# Recognition of a charged surface on Rpo11 by an antibody Fv

The surface covered by this antibody Fv lay on subunit Rpo11 of the DNA-directed RNA polymerase of Thermoplasma acidophilum. It comprised the end of one helix, the acidic loop following it, a second loop, and a helix rich in lysine and arginine.

Target sequence: MQRERTAESSLRVISKEKNSITVEMINYDNTLLRTLVEEILKDDQVDEARYYIKHPVIDNPQIYVRVKSGKPQSAIKRAVRKLSKLYEDLGTQFQKEFQRYESDHMIKAVE

Starting Fv: VH: QVQLQESGPGLVKPSQTLSLTCSFSGFDPETDDLSFGWIRQPSGKGLEWLAYIYENDDKYYNPSLKSRLTISKDTSKNQVSLKITSVTAADTAVYFCARIDFSALDYWGQGTLVTVSS VL: DIQMTQSTSSLSASVGDRVTITCRASQRINNRLAWYQQKPGKAVKLLIYYADRLESGVPSRFSGSGSGTDYTLTISSLQQEDFATYFCQQKDLSTGTFGQGTKLEIK

Predicted starting complex, target first:
């Protein structure tokens, strides 16, 4: 099932309680959302986090987060920050390897 | 850049209350968590956690020090404080504050030595 | 009451060696395990969180592994600056037990 691209990804808070939040994830990739939920669960302030989609053809996916302590929206922000740093570090490692590889192959090409 | 700096009395007599302050800076209160822990290390020994205080002011204490501990946070002064009542020579240590992030202590202060001696 | 045991208190190695430091929990801790480096006169540095996640800015020669009760920190090719004391910590919302530490010394 391929959804027509309309404009952009967006978020909508569906419900918010004392220790939990549910967010609808409009036009987000499912693999991204599953990775995000897995990261949220690594936080010791988090009690439960899950990805849910009632009808994958019609409905947008939802993320539910409940915390033992703190604010559920803060737990989401912390997880997003950690994933962002992870990908930044990965990008740095690729840059270093691409530079090394090109240096090696330029030297060999001259020889 | 996050900075944490402990300050304390240096020398405290037995049975007194030890008061420690951690000054924090380089935090953006809109985006950074204000959750902290206190950890101590007696000379030549290992690390022992003492107390945690989370962004929402939830507090947790190491049960091995019973009810001797009080942690508090004053965000208007950018300070986290720890009090230890009824100190003994066993409380002589270097005291660290650290930021709690994600399930770990990602930034630590340099520590402050407190000696309990008559 | 969770105990964390680092069975090796001191370890000698040479620059370039592969070094493994172990940590055992008295019960399962669901990968809530961090590794720290301590050098005299320097602030304690976080290396690894959640058993195997490298903290940003930490060299890639450091890695963590393990699950359940048994965890390891590995330095793939030891550098001069890696001689230090290493601590594991089990941390949850209301707990934070450290291992006794392993001092890594120059051979």
């Amino acid at each position: 099932m391929q959804r027509e691209r309309t404009a952009e990804s967006s978020l909508r808070v569906i419900s918010k309680e004392k220790n939990s939040i549910t967010v609808e994830m409009i036009n987000y990739d499912n693999t991204l959302l599953r990775t995000l939920v897995e990261e949220i669960l690594k936080d010791d302030q988090v009690d439960e986090a899950r990805y849910y989609i009632k009808h994958p053809v019609i409905d947008n996916p939802q993320i539910y987060v409940r915390v033992k302590s703190g604010k559920p929206q803060s737990a989401i922000k912390r997880a997003v920050r950690k994933l962002s740093k992870l990908y930044e570090d990965l990008g740095t490692q690729f840059q270093k390897e691409f530079q090394r590889y090109e240096s090696d192959h330029m030297i060999k090409a001259v020889e | 850049q996050v900075q944490l700096q402990e300050s304390g009395p240096g020398l405290v007599k037995p049975s007194q209350t030890l008061s420690l302050t951690c000054s924090f800076s380089g935090f953006d209160p809109e985006t950074d968590d204000l959750s902290f822990g206190w950890i101590r290390q007696p000379s030549g020994k290992g690390l022992e956690w003492l107390a945690y205080i989370y962004e929402n002011d939830d507090k947790y204490y190491n049960p091995s020090l019973k009810s001797r501990l009080t942690i508090s946070k004053d965000t208007s002064k950018n300070q986290v404080s720890l009090k230890i009542t009824s100190v003994t020579a066993a409380d002589t240590a270097v005291y660290f504050c650290a930021r709690i992030d994600f399930s770990a202590l990602d930034y630590w202060g340099q520590g402050t030595l407190v000696t309990v001696s008559s | 009451d969770i105990q964390m045991t680092q069975s090796t208190s001191s370890l000698s190695a040479s620059v370039g060696d592969r070094v493994t430091i172990t940590c055992r929990a008295s019960q399962r801790i669901n990968n809530r395990l961090a590794w720290y480096q301590q050098k005299p006169g320097k602030a304690v540095k976080l290396l690894i969180y959640y058993a195997d996640r490298l903290e940003s800015g930490v060299p890639s020669r450091f890695s963590g592994s393990g699950s359940g009760t048994d965890y390891t920190l590995t330095i793939s090719s030891l550098q001069q600056e890696d001689f230090a004391t290493y601590f594991c910590q089990q941390k949850d919302l209301s707990t934070g037990t450290f291992g006794q530490g392993t001092k890594l010394e120059i051979k």

Nothing was measured at the bench: every structure and every effect on binding was a computed prediction. Numbering is sequential along each chain, without an antibody scheme. Binder residues are marked heavy or light, and all others belong to the target. Each variant was made from the best design so far, called the parent.

## Heavy CDR3 and the neighbouring light-chain loops

Variant 1 changed heavy aspartate 101 to glutamate, heavy phenylalanine 102 to glycine and light arginine 32 to lysine. The aspartate had formed salt bridges with Arg81 and Lys82, while the ring had nestled among Glu39, Lys42, Asp43, Arg78, Ala79 and Lys82. The arginine had hydrogen-bonded to the backbone of Leu41 and Lys42. Carrying these replacements, the binder was predicted to bind far more weakly than the parent. The glutamate paired with Arg78 and Arg81, but the glycine and lysine only grazed the target. Lost ring packing and backbone bonds probably outweighed the new pairing.

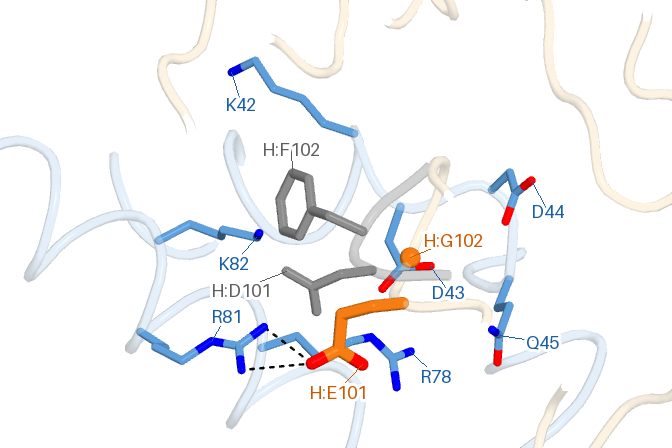
Heavy phenylalanine 102 to glycine and aspartate 101 to glutamate (old side chains gray, new orange), with target Lys42, Asp43, Arg78, Arg81 and Lys82 (blue). Each close-up shows one of several predicted models, with close polar atoms joined by dashes; the text goes by what most predictions agree on, which may be fewer bonds.

Variant 2 changed heavy phenylalanine 102 and light arginine 32 to asparagine, and light glutamate 55, a salt-bridge partner of Lys82, to glutamine. Predicted affinity probably went down. The Fv adopted another pose, with heavy Asn102 brushing Lys77, light Asn32 bonded to Arg81 and light Gln55 disengaged. The short amides apparently could not maintain the original register.

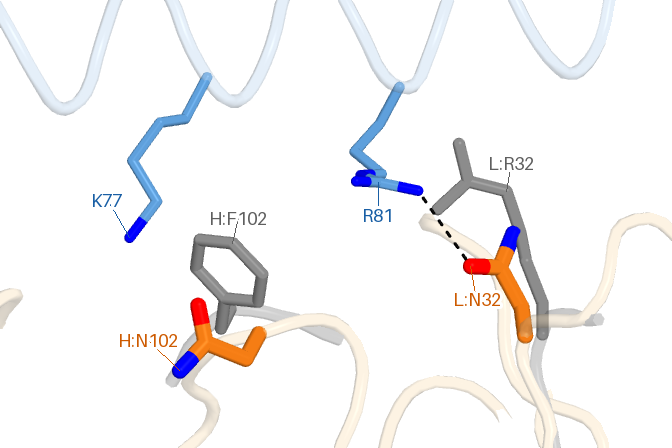
Heavy phenylalanine 102 and light arginine 32 to asparagine, parent superposed, near Lys77 and Arg81.

Variant 3 changed heavy aspartate 101 to lysine, heavy phenylalanine 102 to aspartate and heavy serine 103 to methionine. The serine had bonded to the backbone of Lys42 and Asp44. The prediction flagged little change in affinity, and the parent stayed. In a different pose, the lysine and aspartate found no lasting partner and the methionine skimmed Arg81. These contacts did not explain the tolerance.

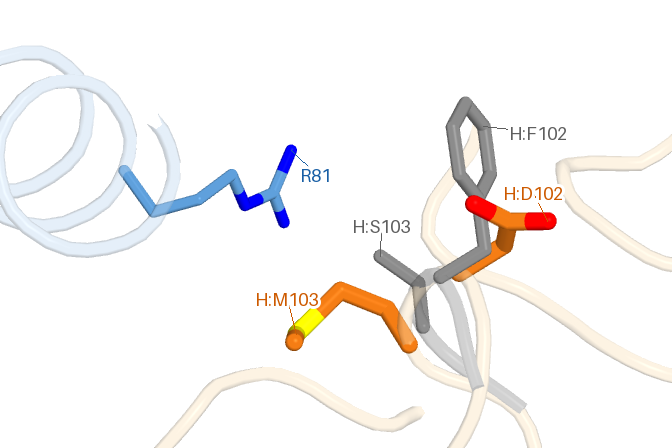
Heavy phenylalanine 102 to aspartate and serine 103 to methionine, parent superposed, near Arg81.

Variant 4 changed only light glutamate 55 to glutamine, removing the charge facing Lys82. The expected effect was neither stronger nor weaker binding, and the replacement was not adopted. The glutamine scarcely reached Lys82, while light Asp92 gained a salt bridge with Lys68. The old pair may have been compensated, or worth little, as is common for ion pairs open to water.

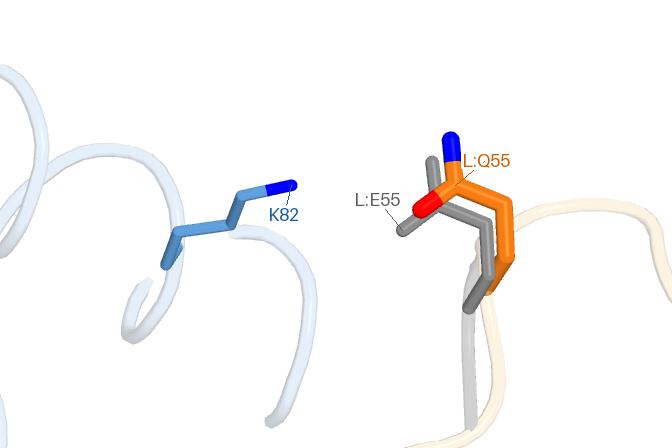
Light glutamate 55 to glutamine, beside Lys82.

## Around the acidic loop and Ser69

Variant 5 changed heavy tyrosine 54 to leucine, light tyrosine 50 to tryptophan and light leucine 93 to asparagine. The tyrosines had rested on Gln45 and Lys42 respectively, and the leucine on Gln45, Lys68 and Ser69. With these replacements, predicted binding was severely impaired. No reliable pose emerged, so contacts could not supply a reason.

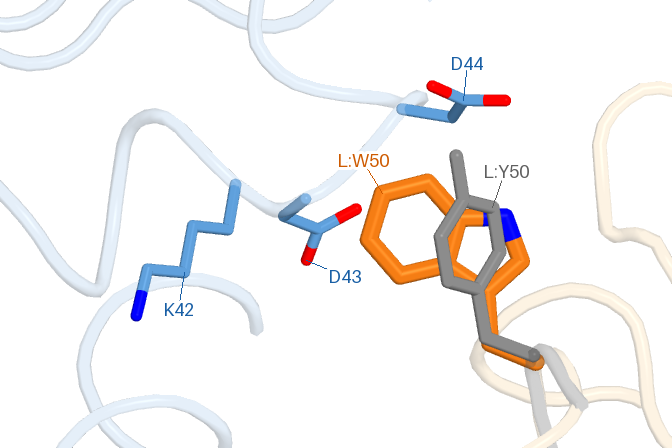
Light tyrosine 50 to tryptophan, parent superposed, near Lys42, Asp43 and Asp44.

Variant 6 changed light leucine 93, on that same patch, to tyrosine. Computed affinity went up, and this became the parent. The tyrosine kept the packing and added a hydrogen bond from its backbone to Asp44. Across the interface, heavy Glu30 engaged Ser74 and Lys77, although heavy Asp58 released Ser69. The benefit may therefore have come from a resettling of the Fv as much as from the ring.

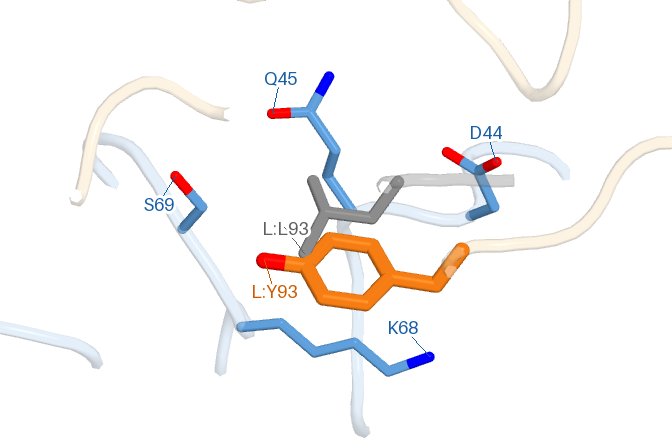
Light leucine 93 to tyrosine, with Asp44, Gln45, Lys68 and Ser69.

Variant 7 changed light glutamate 55, still paired with Lys82, to glutamine in the new parent. The prediction again signalled no real change in affinity, and the parent stayed. The glutamine hydrogen-bonded to Lys82, suggesting that a neutral partner sufficed.

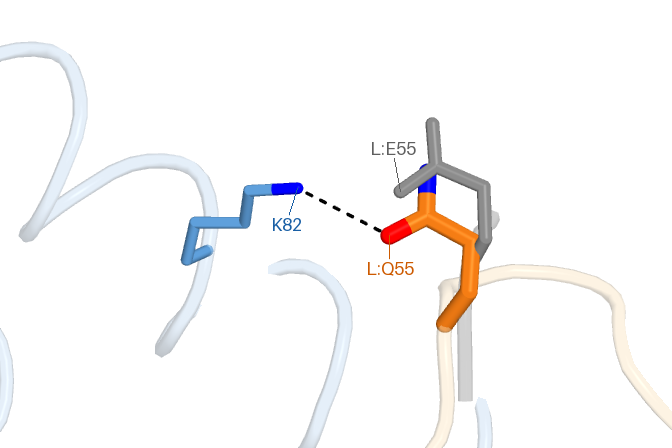
Light glutamate 55 to glutamine, with Lys82.

Variant 8 changed heavy serine 35 to asparagine, light lysine 91 to arginine and light tyrosine 93 back to leucine. The serine had bonded to Gln45, and the lysine had paired with Asp44. The expected effect was weaker binding. The arginine preserved the salt bridge, but the asparagine hardly met Gln45 and the leucine left its patch. Since leucine had packed there before, the accompanying, larger side chains may have disturbed the fit.

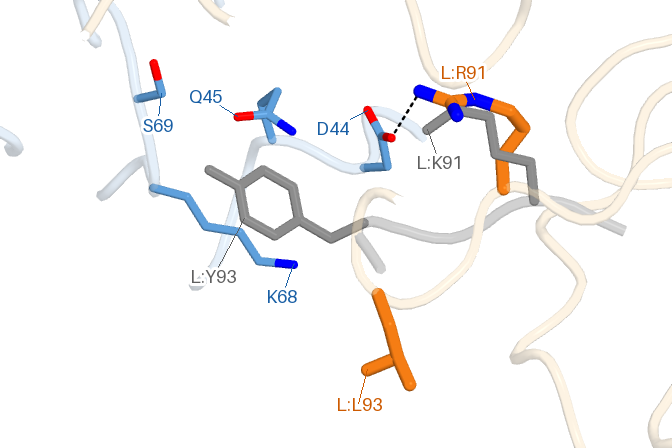
Light tyrosine 93 to leucine and lysine 91 to arginine, with Asp44, Gln45, Lys68 and Ser69.

Variant 9 changed heavy threonine 31 to leucine, light lysine 91 to histidine and light threonine 95 to serine. Heavy Thr31 had lain against Lys77 and Arg78, whereas light Thr95 had no regular partner. So altered, the binder was predicted to be greatly impaired, and it could not be placed with confidence. Histidine, shorter than lysine and mostly neutral, was plausibly a poor partner for Asp44, though its effect was not isolated.

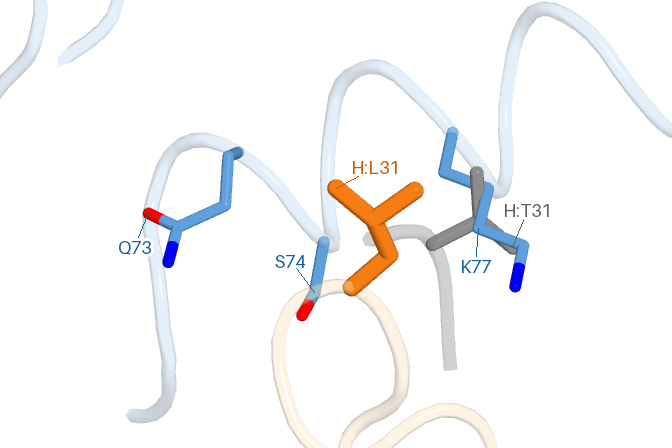
Heavy threonine 31 to leucine, parent superposed, near Gln73, Ser74 and Lys77.

## Where the helices meet the loops

Variant 10 changed heavy asparagine 56 to lysine, heavy phenylalanine 102 to asparagine and light arginine 53 to histidine. Heavy Asn56 had bonded to Lys68 and Ser69, the ring had spanned the helices, and the arginine had paired with Glu39. Predicted affinity fell sharply. The lysine reached Lys18, Asn19 and Gly70, and the histidine bonded to Glu39 and Lys42, but heavy Asn102 lay only against Asp43 and Lys82. New hydrogen bonds, which must compete with water, apparently could not make up for the lost packing and salt bridge.

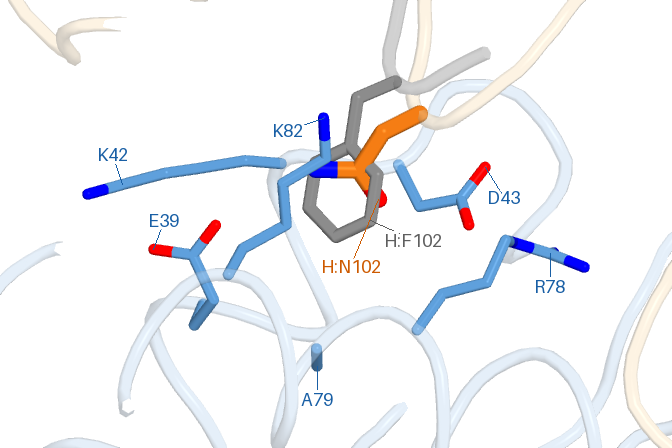
Heavy phenylalanine 102 to asparagine, among Glu39, Lys42, Asp43, Arg78, Ala79 and Lys82.

Variant 11 changed heavy isoleucine 100 to arginine, heavy leucine 105 to phenylalanine and light glutamate 55 to glutamine. The isoleucine had just brushed Asp44 and Gln45, the leucine had no stable target contact, and the glutamate had paired with Lys82. The prediction flagged an affinity gain, and all three passed into the new parent. The arginine formed salt bridges with Asp43 and Asp44 and bonded to Gln45, despite nearby Arg78. The phenylalanine stayed off the target, and the glutamine grazed Lys82. Charge pairing or altered packing within the Fv could each have contributed.

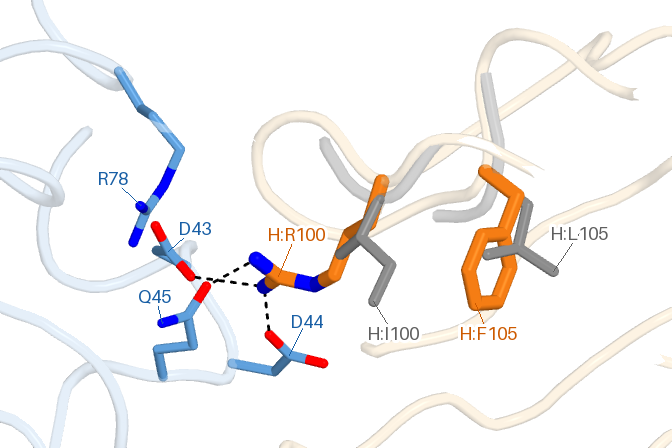
Heavy isoleucine 100 to arginine and leucine 105 to phenylalanine, parent superposed, near Asp43, Asp44, Gln45 and Arg78.

Variant 12 changed heavy aspartate 58 to glutamine, heavy arginine 100 to glycine and light tyrosine 50 to glutamine. The aspartate had bonded to Ser69 and Gly70, the arginine had held the acidic loop, and the tyrosine had covered Lys42. Binding was expected to become much weaker. No dependable pose was found, leaving a more flexible heavy CDR3 and lost aromatic packing as conjectures.

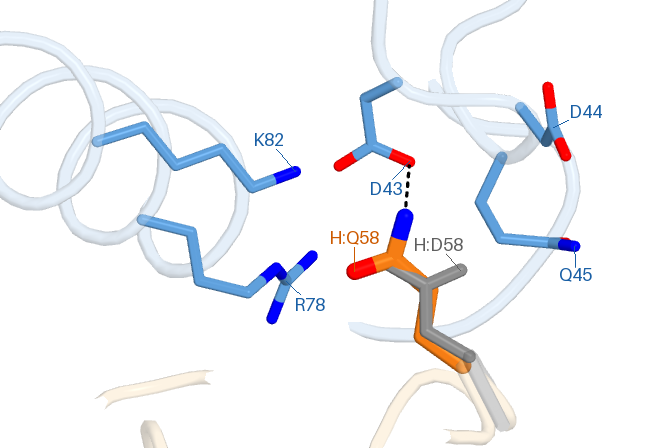
Heavy aspartate 58 to glutamine, parent superposed, with Asp43, Asp44, Gln45, Arg78 and Lys82.

Variant 13 changed heavy aspartate 32 to glutamine, light tyrosine 50 to aspartate and light arginine 53 to glutamine. The heavy Asp32 backbone had bonded to Arg81; both light residues had leaned on Lys42, the arginine also pairing with Glu39. Carrying this set, the binder fell far below the parent in predicted binding. Light Asp50 still met Lys42, but light Gln53 disengaged and heavy Gln32 only skimmed Arg81. Removing a positive charge and adding a negative one near Glu39 probably spoiled the electrostatic match.

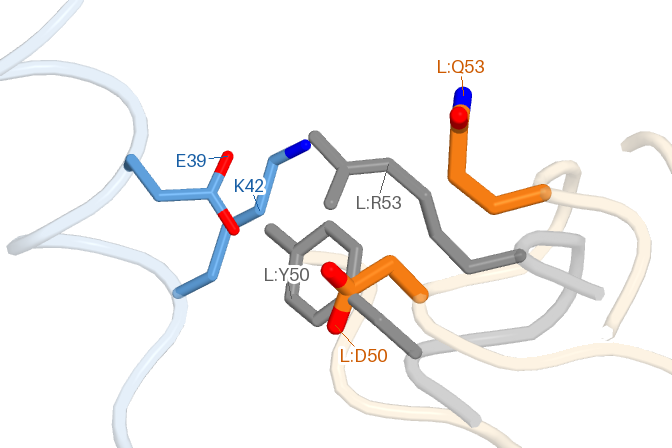
Light arginine 53 to glutamine and tyrosine 50 to aspartate, with Glu39 and Lys42.

## Light CDR3 and the heavy-chain loops along the basic helix

Variant 14 changed only light tyrosine 93, lying on Gln45, Lys68 and Ser69, to leucine. Computed affinity was essentially flat, and the parent stayed. Leucine covered the same residues, so the earlier advantage of tyrosine seemed to depend on the surrounding sequence.

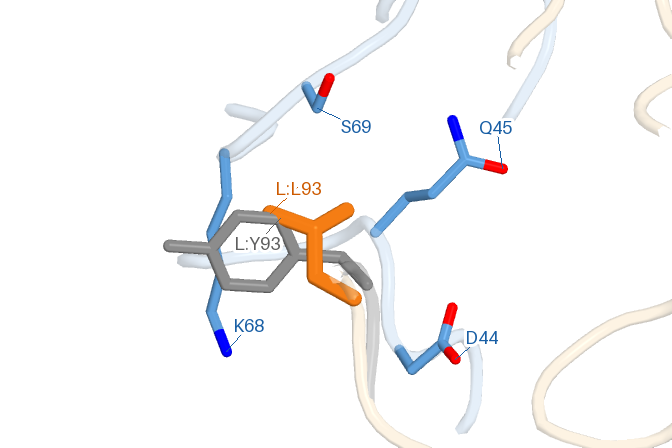
Light tyrosine 93 to leucine, with Asp44, Gln45, Lys68 and Ser69.

Variant 15 changed heavy aspartate 33 to glutamate, heavy phenylalanine 102 to asparagine and light tyrosine 49 to lysine. The aspartate had engaged Ser74, Lys77 and Arg78, and both rings had touched Lys82. The prediction flagged a large affinity loss. The pose shifted, leaving the glutamate against Arg78, the asparagine at Glu39 and Lys42, and the lysine without a partner. Aromatic rings can cover the hydrocarbon stem of a lysine, and stripping them from Lys82 was a likely cost.

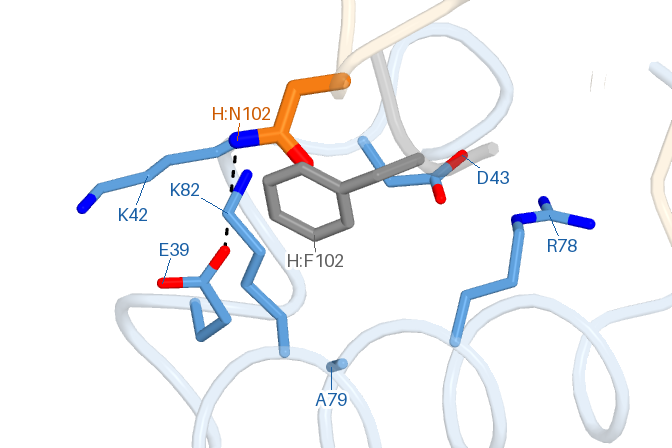
Heavy phenylalanine 102 to asparagine, with Glu39, Lys42, Asp43, Arg78, Ala79 and Lys82.

Variant 16 changed heavy glutamate 30 to aspartate, heavy arginine 100 back to isoleucine and light tyrosine 93 back to leucine. The glutamate had no lasting contact in this parent, the arginine had gripped the acidic loop, and the tyrosine had occupied its usual patch. The expected effect was stronger binding, and this became the parent. The aspartate brushed Lys77, the isoleucine stood clear, and the leucine kept the packing while bonding through its backbone to Asp44. Heavy Ser103 also gained a bond to Asp44, and heavy Asp33 settled against Arg78. Relief of repulsion at Arg78 may have offset the lost salt bridges, but arginine had itself entered with a predicted gain, and no single replacement could be credited.

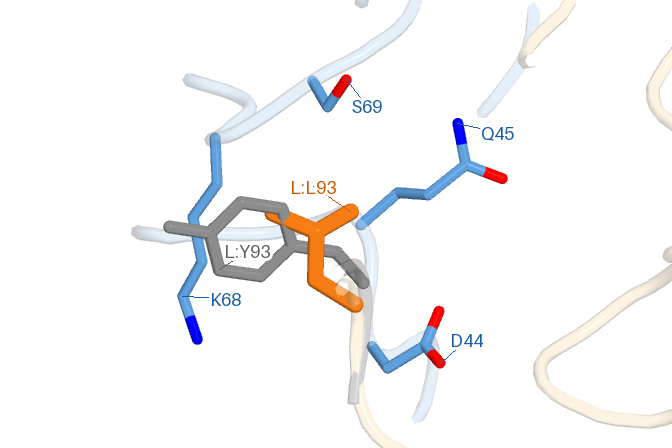
Light tyrosine 93 to leucine, beside Asp44, Gln45, Lys68 and Ser69.

Variant 17 changed heavy glutamate 55 to leucine, heavy phenylalanine 102 to tyrosine and light aspartate 92 to histidine. The glutamate had bonded to Gln45 and the Lys71 backbone and paired with Arg78. The ring had lain between the helices, and the aspartate near the like-charged Asp44. With these replacements, predicted binding was greatly impaired. In a shifted pose, the leucine rested on Ser69, the histidine was free, and the tyrosine bonded to the Glu39 backbone but no longer lay on Arg78. Either the loss of the glutamate's polar network or crowding by the new hydroxyl may have been responsible.

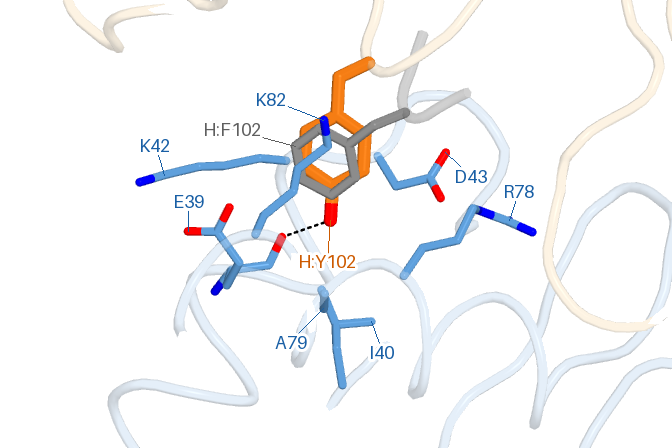
Heavy phenylalanine 102 to tyrosine, among Glu39, Lys42, Asp43, Arg78 and Lys82.

## The interface as a whole

The best design overall was variant 16: VH: QVQLQESGPGLVKPSQTLSLTCSFSGFDPDTDDLSFGWIRQPSGKGLEWLAYIYENDDKYYNPSLKSRLTISKDTSKNQVSLKITSVTAADTAVYFCARIDFSAFDYWGQGTLVTVSS VL: DIQMTQSTSSLSASVGDRVTITCRASQRINNRLAWYQQKPGKAVKLLIYYADRLQSGVPSRFSGSGSGTDYTLTISSLQQEDFATYFCQQKDLSTGTFGQGTKLEIK

It differed from the start by heavy glutamate 30 to aspartate, heavy leucine 105 to phenylalanine and light glutamate 55 to glutamine. Its interface was modelled with confidence, and its predicted binding was far better than that of the starting Fv. None of these residues held the target steadily, so their benefit was presumably indirect, perhaps through the positioning of the loops.

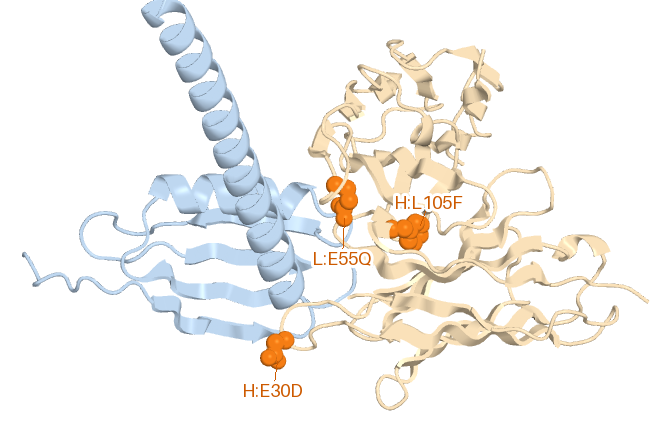
The whole final complex, with the target pale blue, the binder pale orange and side chains differing from the start as orange spheres.

The predictions favored an aromatic centre ringed by complementary charges. Heavy Phe102 lay between the helices, flanked by light Tyr49 on Lys82 and light Tyr50 on Lys42. Acidic side chains at heavy 33, 55 and 101 met Arg78, Arg81 and Lys82, while basic ones at light 53 and 91 met Glu39 and Asp44. Heavy Ser103 and light Arg32 bonded to the backbone in and before the acidic loop, and polar side chains at heavy 56, 58 and 60 held Ser69 and Gly70. Light 93 accepted leucine or tyrosine, and light 55 needed no charge.

The predictions generally disfavored trading the central rings for small or polar residues, or removing the charges facing Glu39 and, at light 91, Asp44. These cautions rested on combined replacements, but no variant lacking heavy Phe102 surpassed its parent, and the only one that kept pace did so in a different pose.